Side-chain swaps in a minibinder against an Amycolatopsis DUF6892 protein

The target was a DUF6892 domain-containing protein from Amycolatopsis, modelled with this sequence: MFRDFNFKLLVIDKLMYQDKLIQPRFQIAEVLHAKGATGDLWEYLDEQDLLYTVLDEARQYFTDLEFTPDQLAAVDELITDGGLDIYHQCSPFWDGEDDLFDITSLDDLALLPNLRVIHDIAGSIMAVPGAEDTLKARGIAVE

The starting design was a minibinder of 77 residues: SRLEEALARIDAVLDRLSGVTGPDSLRRIFGGFTTSPAGADELFKALNAIRAAKDTNDPKALKVAFSAAHIFEELLN

The site was largely an acidic surface of loops. Binder helix 4 lay across target G82, G83 and G96, among the carboxylates of D81, D85, D95 and E97 and beside H88, F93 and W94. Binder helix 1 reached target E77, I79, H119 and I121, while a binder loop and the start of helix 3 lay near target D40, W42 and E43. Every structure and outcome described here was computed, and none came from a binding measurement.

The first variant, T to H at position 35, was predicted to be harmless. In the binder loop, threonine had only grazed target D40, whereas histidine formed a hydrogen bond to it through the backbone. Such a bond needs no particular side chain, and the ring apparently added little. The starting design remained the running best.

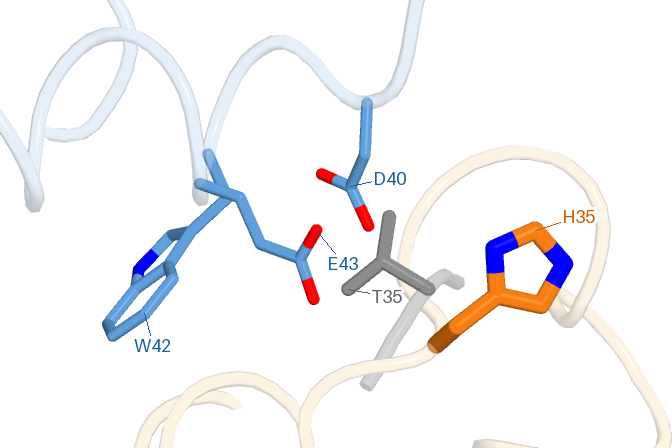
T to H at binder position 35, with the old side chain gray, the new one orange, and target D40, W42 and E43 blue. Each close-up shows one of several predicted models, with close polar atoms joined by dashes; the description keeps to bonds found in a majority of the models.

Combining F to V at position 66 with I to E at position 71 gave a large predicted loss. On helix 4, F66 had rested against target D81, G82 and I121, and I71 against target F93. The variant could not be placed reliably on the target. Valine probably left a gap, and glutamate would have brought a negative charge to an aromatic contact on an acidic surface, but their effects could not be separated.

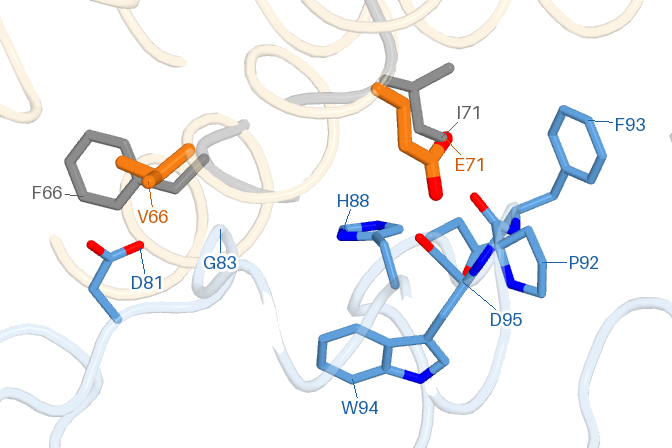
F to V at position 66 and I to E at position 71, laid onto the earlier pose, near target D81, G83, H88 and F93.

Predicted affinity was lower with R to Y at position 9. The arginine, on helix 1, had made only glancing contact with target D81 and G83, and tyrosine found no steady partner. Such light contact hardly explained the loss, although a positive charge can attract an acidic surface without touching it.

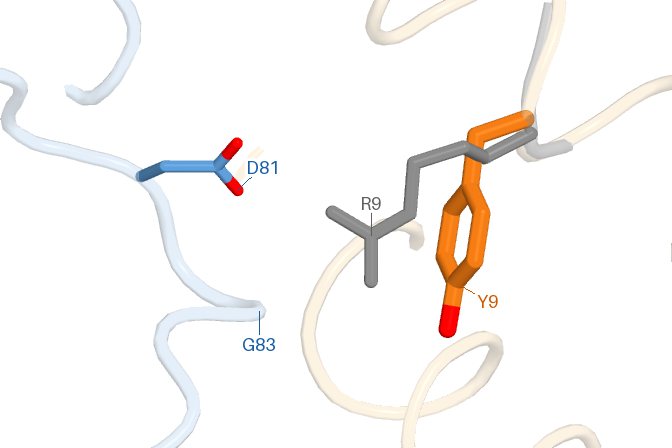
R to Y at position 9, beside target D81 and G83.

S to P at position 36, together with S to D at position 67, was predicted to destabilize the complex severely. Binder S36 had touched target E43, while S67 had lain against target W94 and D95, hydrogen bonding to H88 and the W94 backbone. No dependable binding arrangement emerged for the variant. Aspartate may have been repelled in this close, acidic setting, and proline may have distorted the binder loop.

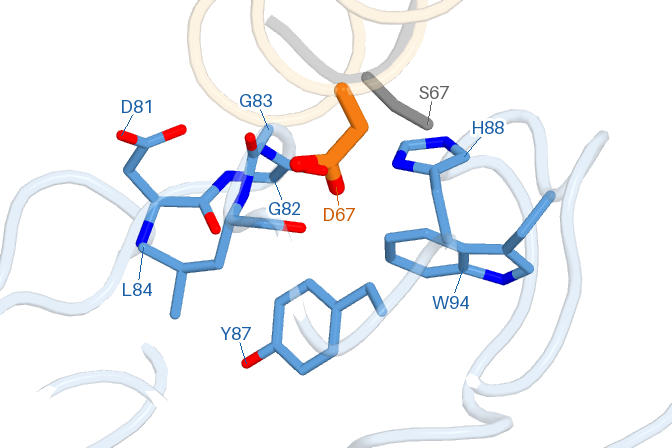
S to D at position 67, laid onto the earlier pose, among target D81, G82, H88 and W94.

The swap of F to Y at position 66 was predicted to be harmful. Both rings lay against target D81, G82 and I121, so the contacts alone gave no reason. Tyrosine differs only by a hydroxyl, which may have been crowded or stripped of water without finding a partner.

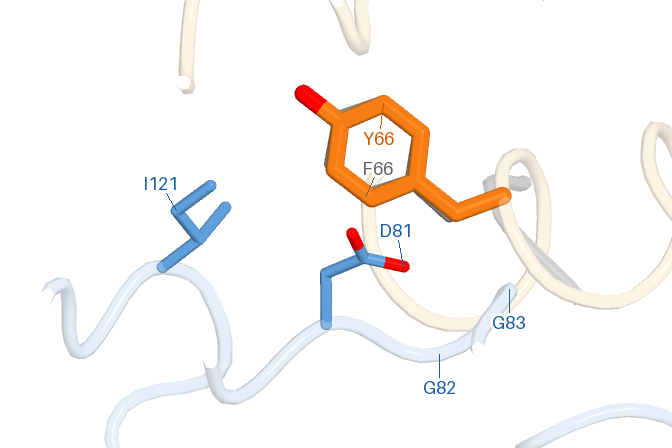
F to Y at position 66, with target D81, G82, G83 and I121.

L to N at position 3 brought a predicted loss. The leucine on helix 1 had nestled against target I121, which asparagine scarcely reached. A polar amide was probably a poor substitute for hydrocarbon next to an isoleucine.

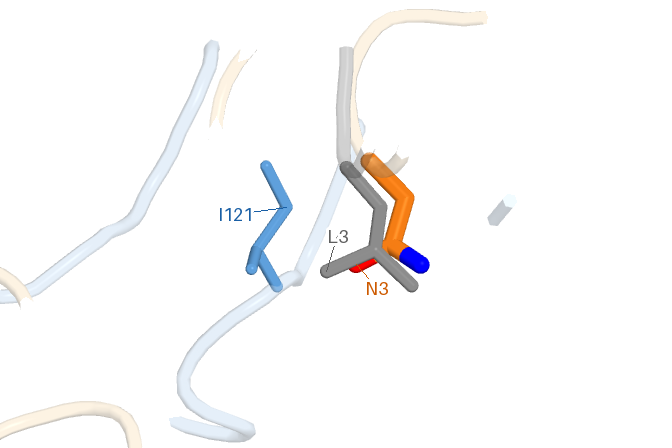
L to N at position 3, next to target I121.

With L to M at position 3 and V to M at position 64, predicted affinity was about the same. Binder M3 kept the contact with target I121, and M64 those with target G96 and E97, although binder K63 no longer leaned on target W94. Flexible, nonpolar methionine seemed an adequate substitute at both positions. The starting design was still the running best.

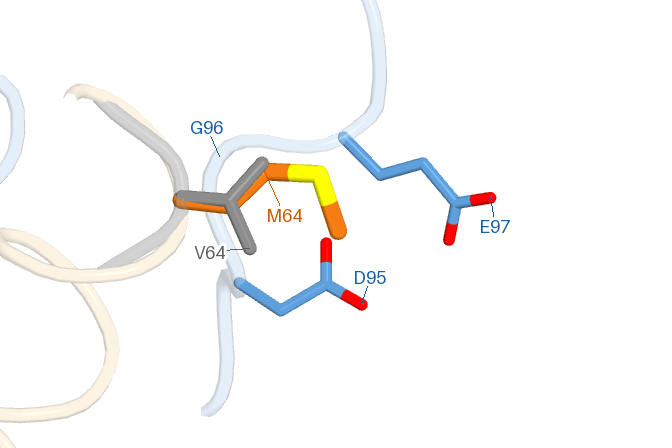
V to M at position 64, with target D95, G96 and E97.

A to K at position 68 was predicted to stabilize the complex. Alanine had made no lasting contact from this part of helix 4, but lysine extended along target D95 and E97 and formed salt bridges with both. Nearby, binder S67 now bonded to target H88 through its backbone instead of its side chain. The gain most likely came from placing a long, positive side chain within reach of the acidic loop. This variant became the running best.

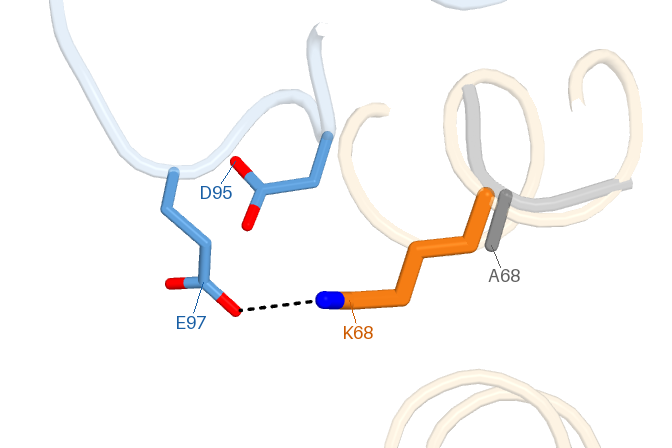
A to K at position 68, beside target D95 and E97.

Pairing R to V at position 9 with T to V at position 35 was predicted to be harmful. Binder V9 lacked the arginine's faint contact with target G83. In the running best, the backbone of binder T35 had bonded to target D40, which V35 merely brushed. Binder K63 also lost its hydrogen bond to the target D98 backbone. Either swap could have been responsible, and neither was kept.

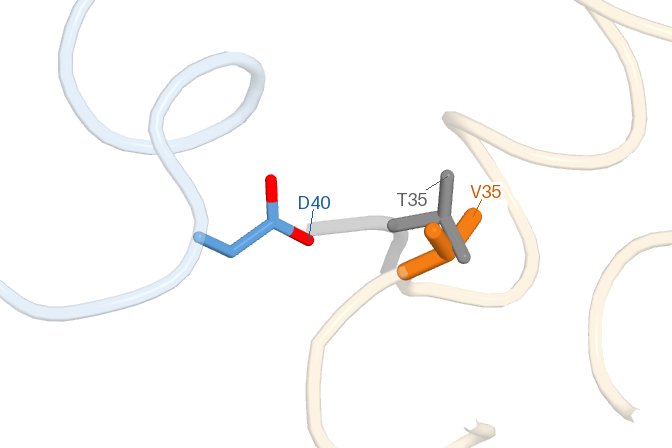
T to V at position 35, next to target D40.

R to F at position 9 lowered predicted affinity. Arginine had skimmed target G83, and phenylalanine held no steady contact. Tyrosine, valine and phenylalanine all removed the positive charge, which suggested an electrostatic role for binder R9 beyond its slight direct contact.

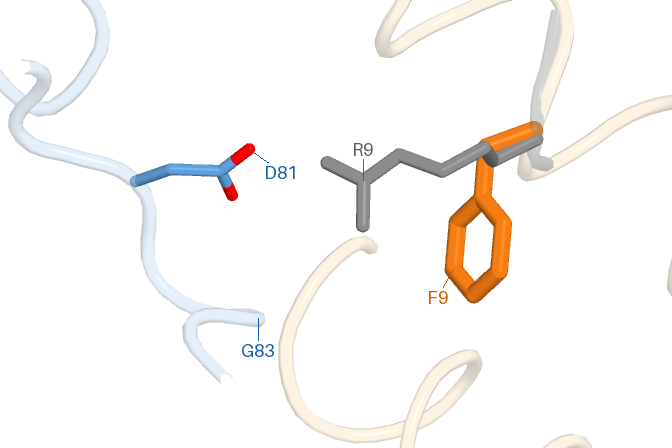
R to F at position 9, with target D81 and G83.

V to A at position 64 and S to A at position 67 together produced a predicted gain. Binder A64 still sat against target G96 and E97. Binder A67 kept the contacts with target G82, W94 and D95 and its own backbone bond to H88, but gave up the serine's hydrogen bonds to the target backbone. Binder K68 exchanged its salt bridge with target D95 for a bond to that residue's backbone, and binder K63 lost its bond to the target G96 backbone. Alanine favors helices and is easier to bury than serine, which may have outweighed the lost bonds. Both swaps entered the running best, their separate contributions unknown.

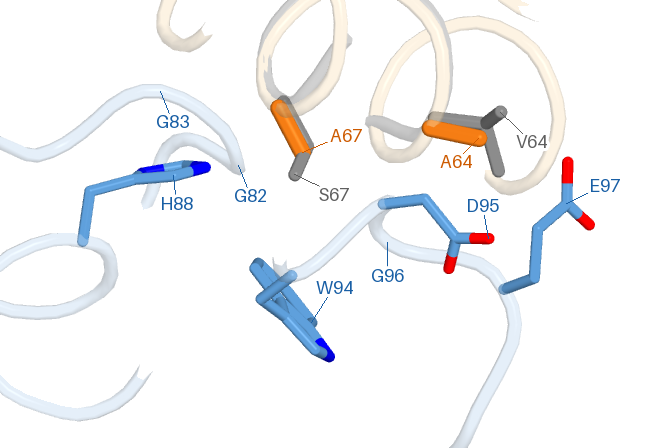
V to A at position 64 and S to A at position 67, among target G82, H88, W94, D95, G96 and E97.

A to S at position 6, made with T to V at position 34, was predicted to be helpful. On helix 1, serine turned a marginal contact with target D81 into a hydrogen bond. In the loop, valine stayed at the fringe of target D40, as threonine had. Elsewhere, binder F33 gained a backbone-to-backbone bond with target L41, binder T35 a hydrogen bond to target D40, and binder K63 a salt bridge with target D102, while binder R9 lost a salt bridge with target D81. The new hydroxyl, a better-seated loop or both could have accounted for the gain, and the pair was carried forward.

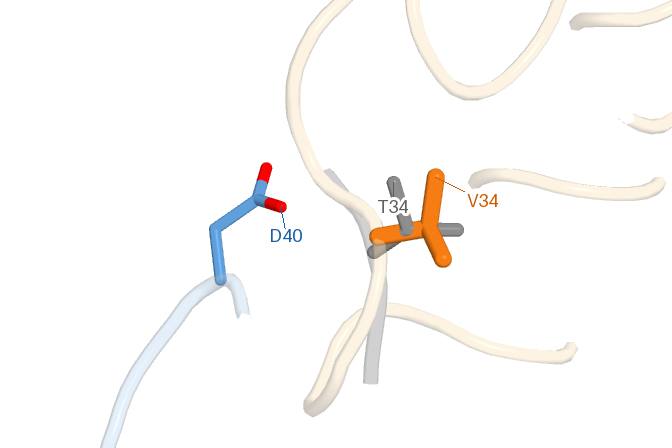
T to V at position 34, beside target D40.

Predicted affinity was far lower after R to M at position 2 and K to N at position 68. Methionine preserved the packing against target I79 and H119 but not the salt bridge with E77. Asparagine still touched target D95, but lost the bond to its backbone and the salt bridge with E97. A new contact between binder S36 and target E43 did not compensate. Removing positive charge from both helices plausibly weakened the attraction to the acidic site.

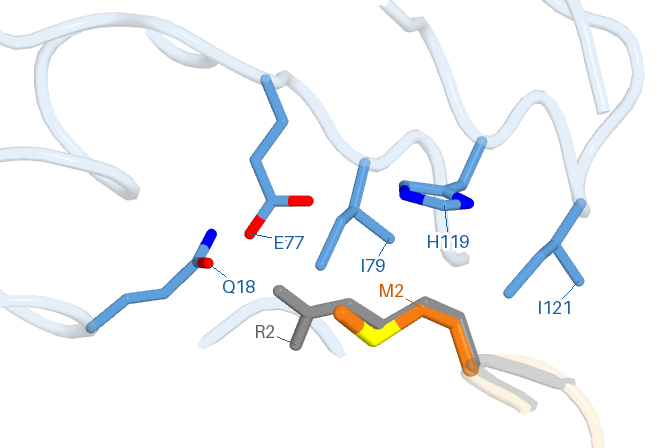
R to M at position 2, with target E77, I79, H119 and I121.

The variant with F to K at position 33 had higher predicted affinity. Phenylalanine had shared a backbone hydrogen bond with target L41, whereas lysine only brushed target G39, D40 and L41. Binder G32 gained a backbone-to-backbone bond with target D40, and binder L3 and S36 settled against target I121 and E43 respectively, while binder A67 lost its bond to target H88. The lysine's own contacts did not explain the gain; the loop may have sat better without the phenyl ring. This variant became the running best.

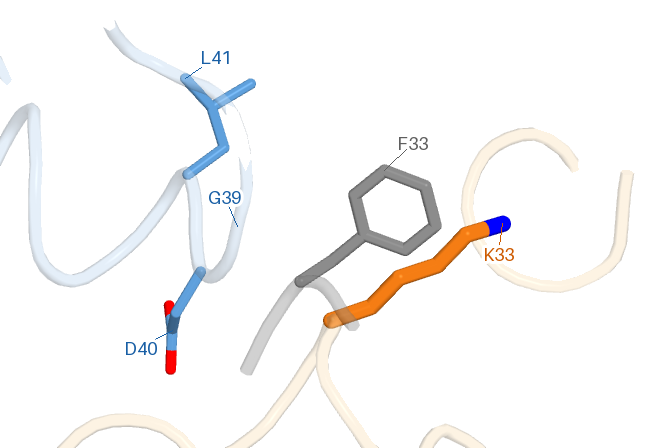
F to K at position 33, near target G39, D40 and L41.

R to I at position 2 was predicted to be harmless, and the running best was unchanged. Isoleucine gave up the salt bridge with target E77, but lay against I79 and H119 and also reached I121. The extra packing may have offset the lost charge. This pointed toward position 68 as the source of the earlier large loss, though methionine at position 2 was never tested alone.

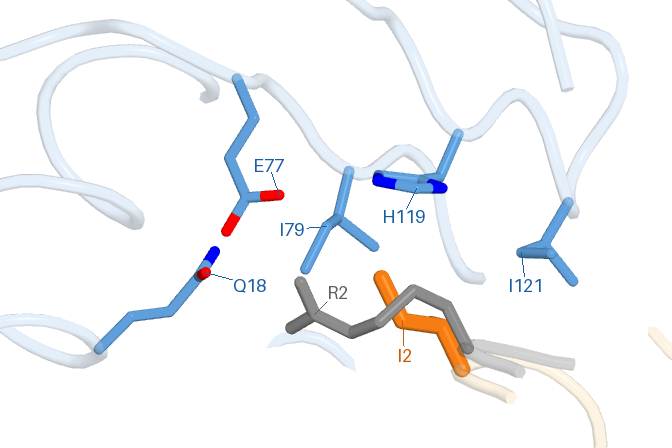
R to I at position 2, with target E77, I79, H119 and I121.

K to H at position 33 left predicted affinity essentially unchanged. Like lysine, histidine made only light contact with target G39, D40 and L41. Since histidine is mostly neutral, a full positive charge seemed unnecessary here. Lysine was retained.

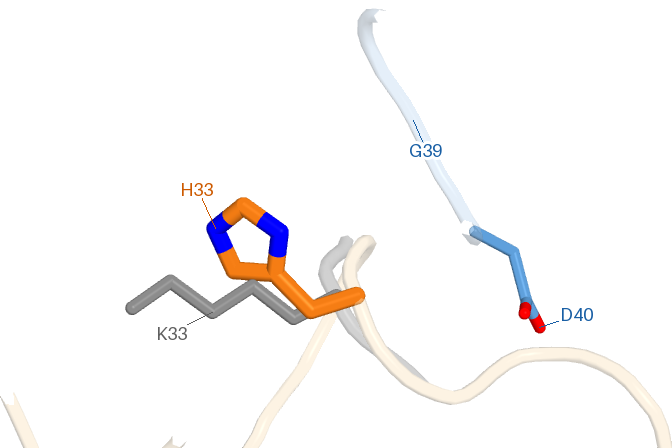
K to H at position 33, beside target G39 and D40.

G to N at position 32 with K to L at position 33 gave neither a predicted gain nor a loss, and was not carried forward. Asparagine kept the glycine's backbone bond with target D40, and leucine stayed at the edge of target G39, D40 and L41. At target H88, binder A67 regained its backbone bond and binder E74 lost its contact. This stretch of loop appeared to act mainly through its backbone.

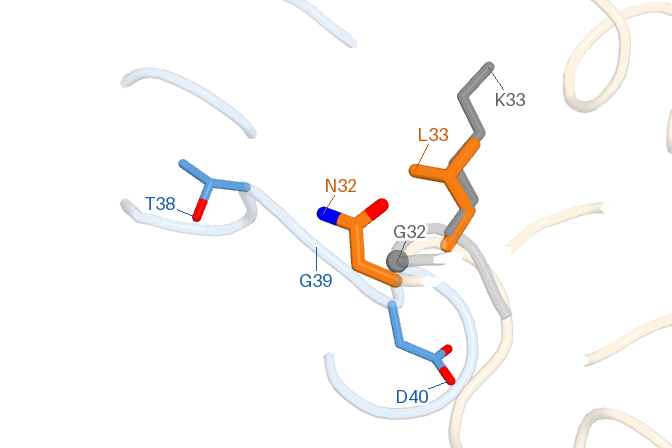
G to N at position 32 and K to L at position 33, near target T38, G39 and D40.

The best design overall carried S6, K33, V34, A64, A67 and K68: SRLEESLARIDAVLDRLSGVTGPDSLRRIFGGKVTSPAGADELFKALNAIRAAKDTNDPKALKAAFAKAHIFEELLN

Its predicted affinity was far higher than that of the starting design, and its interface was modelled with confidence.

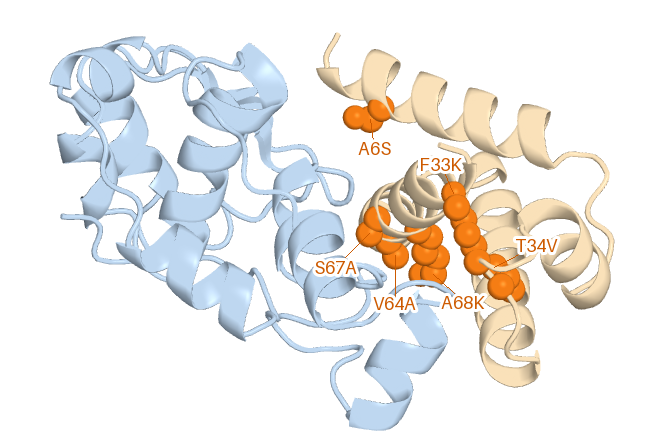
The whole final complex, with the target pale blue, the binder pale orange and the side chains that differ from the start as orange spheres.

The predictions favored a binder that laid helix 4 closely across the target's acidic loops. That helix presented phenylalanine at position 66 to target D81, G82 and I121, isoleucine at 71 to target F93, and lysine at 68 to target D95 and E97, with small alanines favored as a pair at 64 and 67. Binder K63 lay against target W94 and A122, and binder H70 bonded to target G83 and D85, although neither was varied. On helix 1, the favored features were arginine or isoleucine at position 2, a nonpolar side chain at 3, and arginine at 9, which in the best design bonded to the target G83 backbone. Serine at 6, facing target D81, was favored in company with valine at 34. The binder loop held target D40 largely through backbone bonds and accepted lysine, histidine or leucine at 33.

The predictions argued against tyrosine at position 66, asparagine at 3, uncharged aromatic rings at 9 and phenylalanine at 33. The largest predicted losses all came from paired swaps, so their warnings were less specific: avoid shrinking F66, putting proline at 36, introducing acids at 67 or 71, or stripping away the positive charge that faced the target's carboxylates.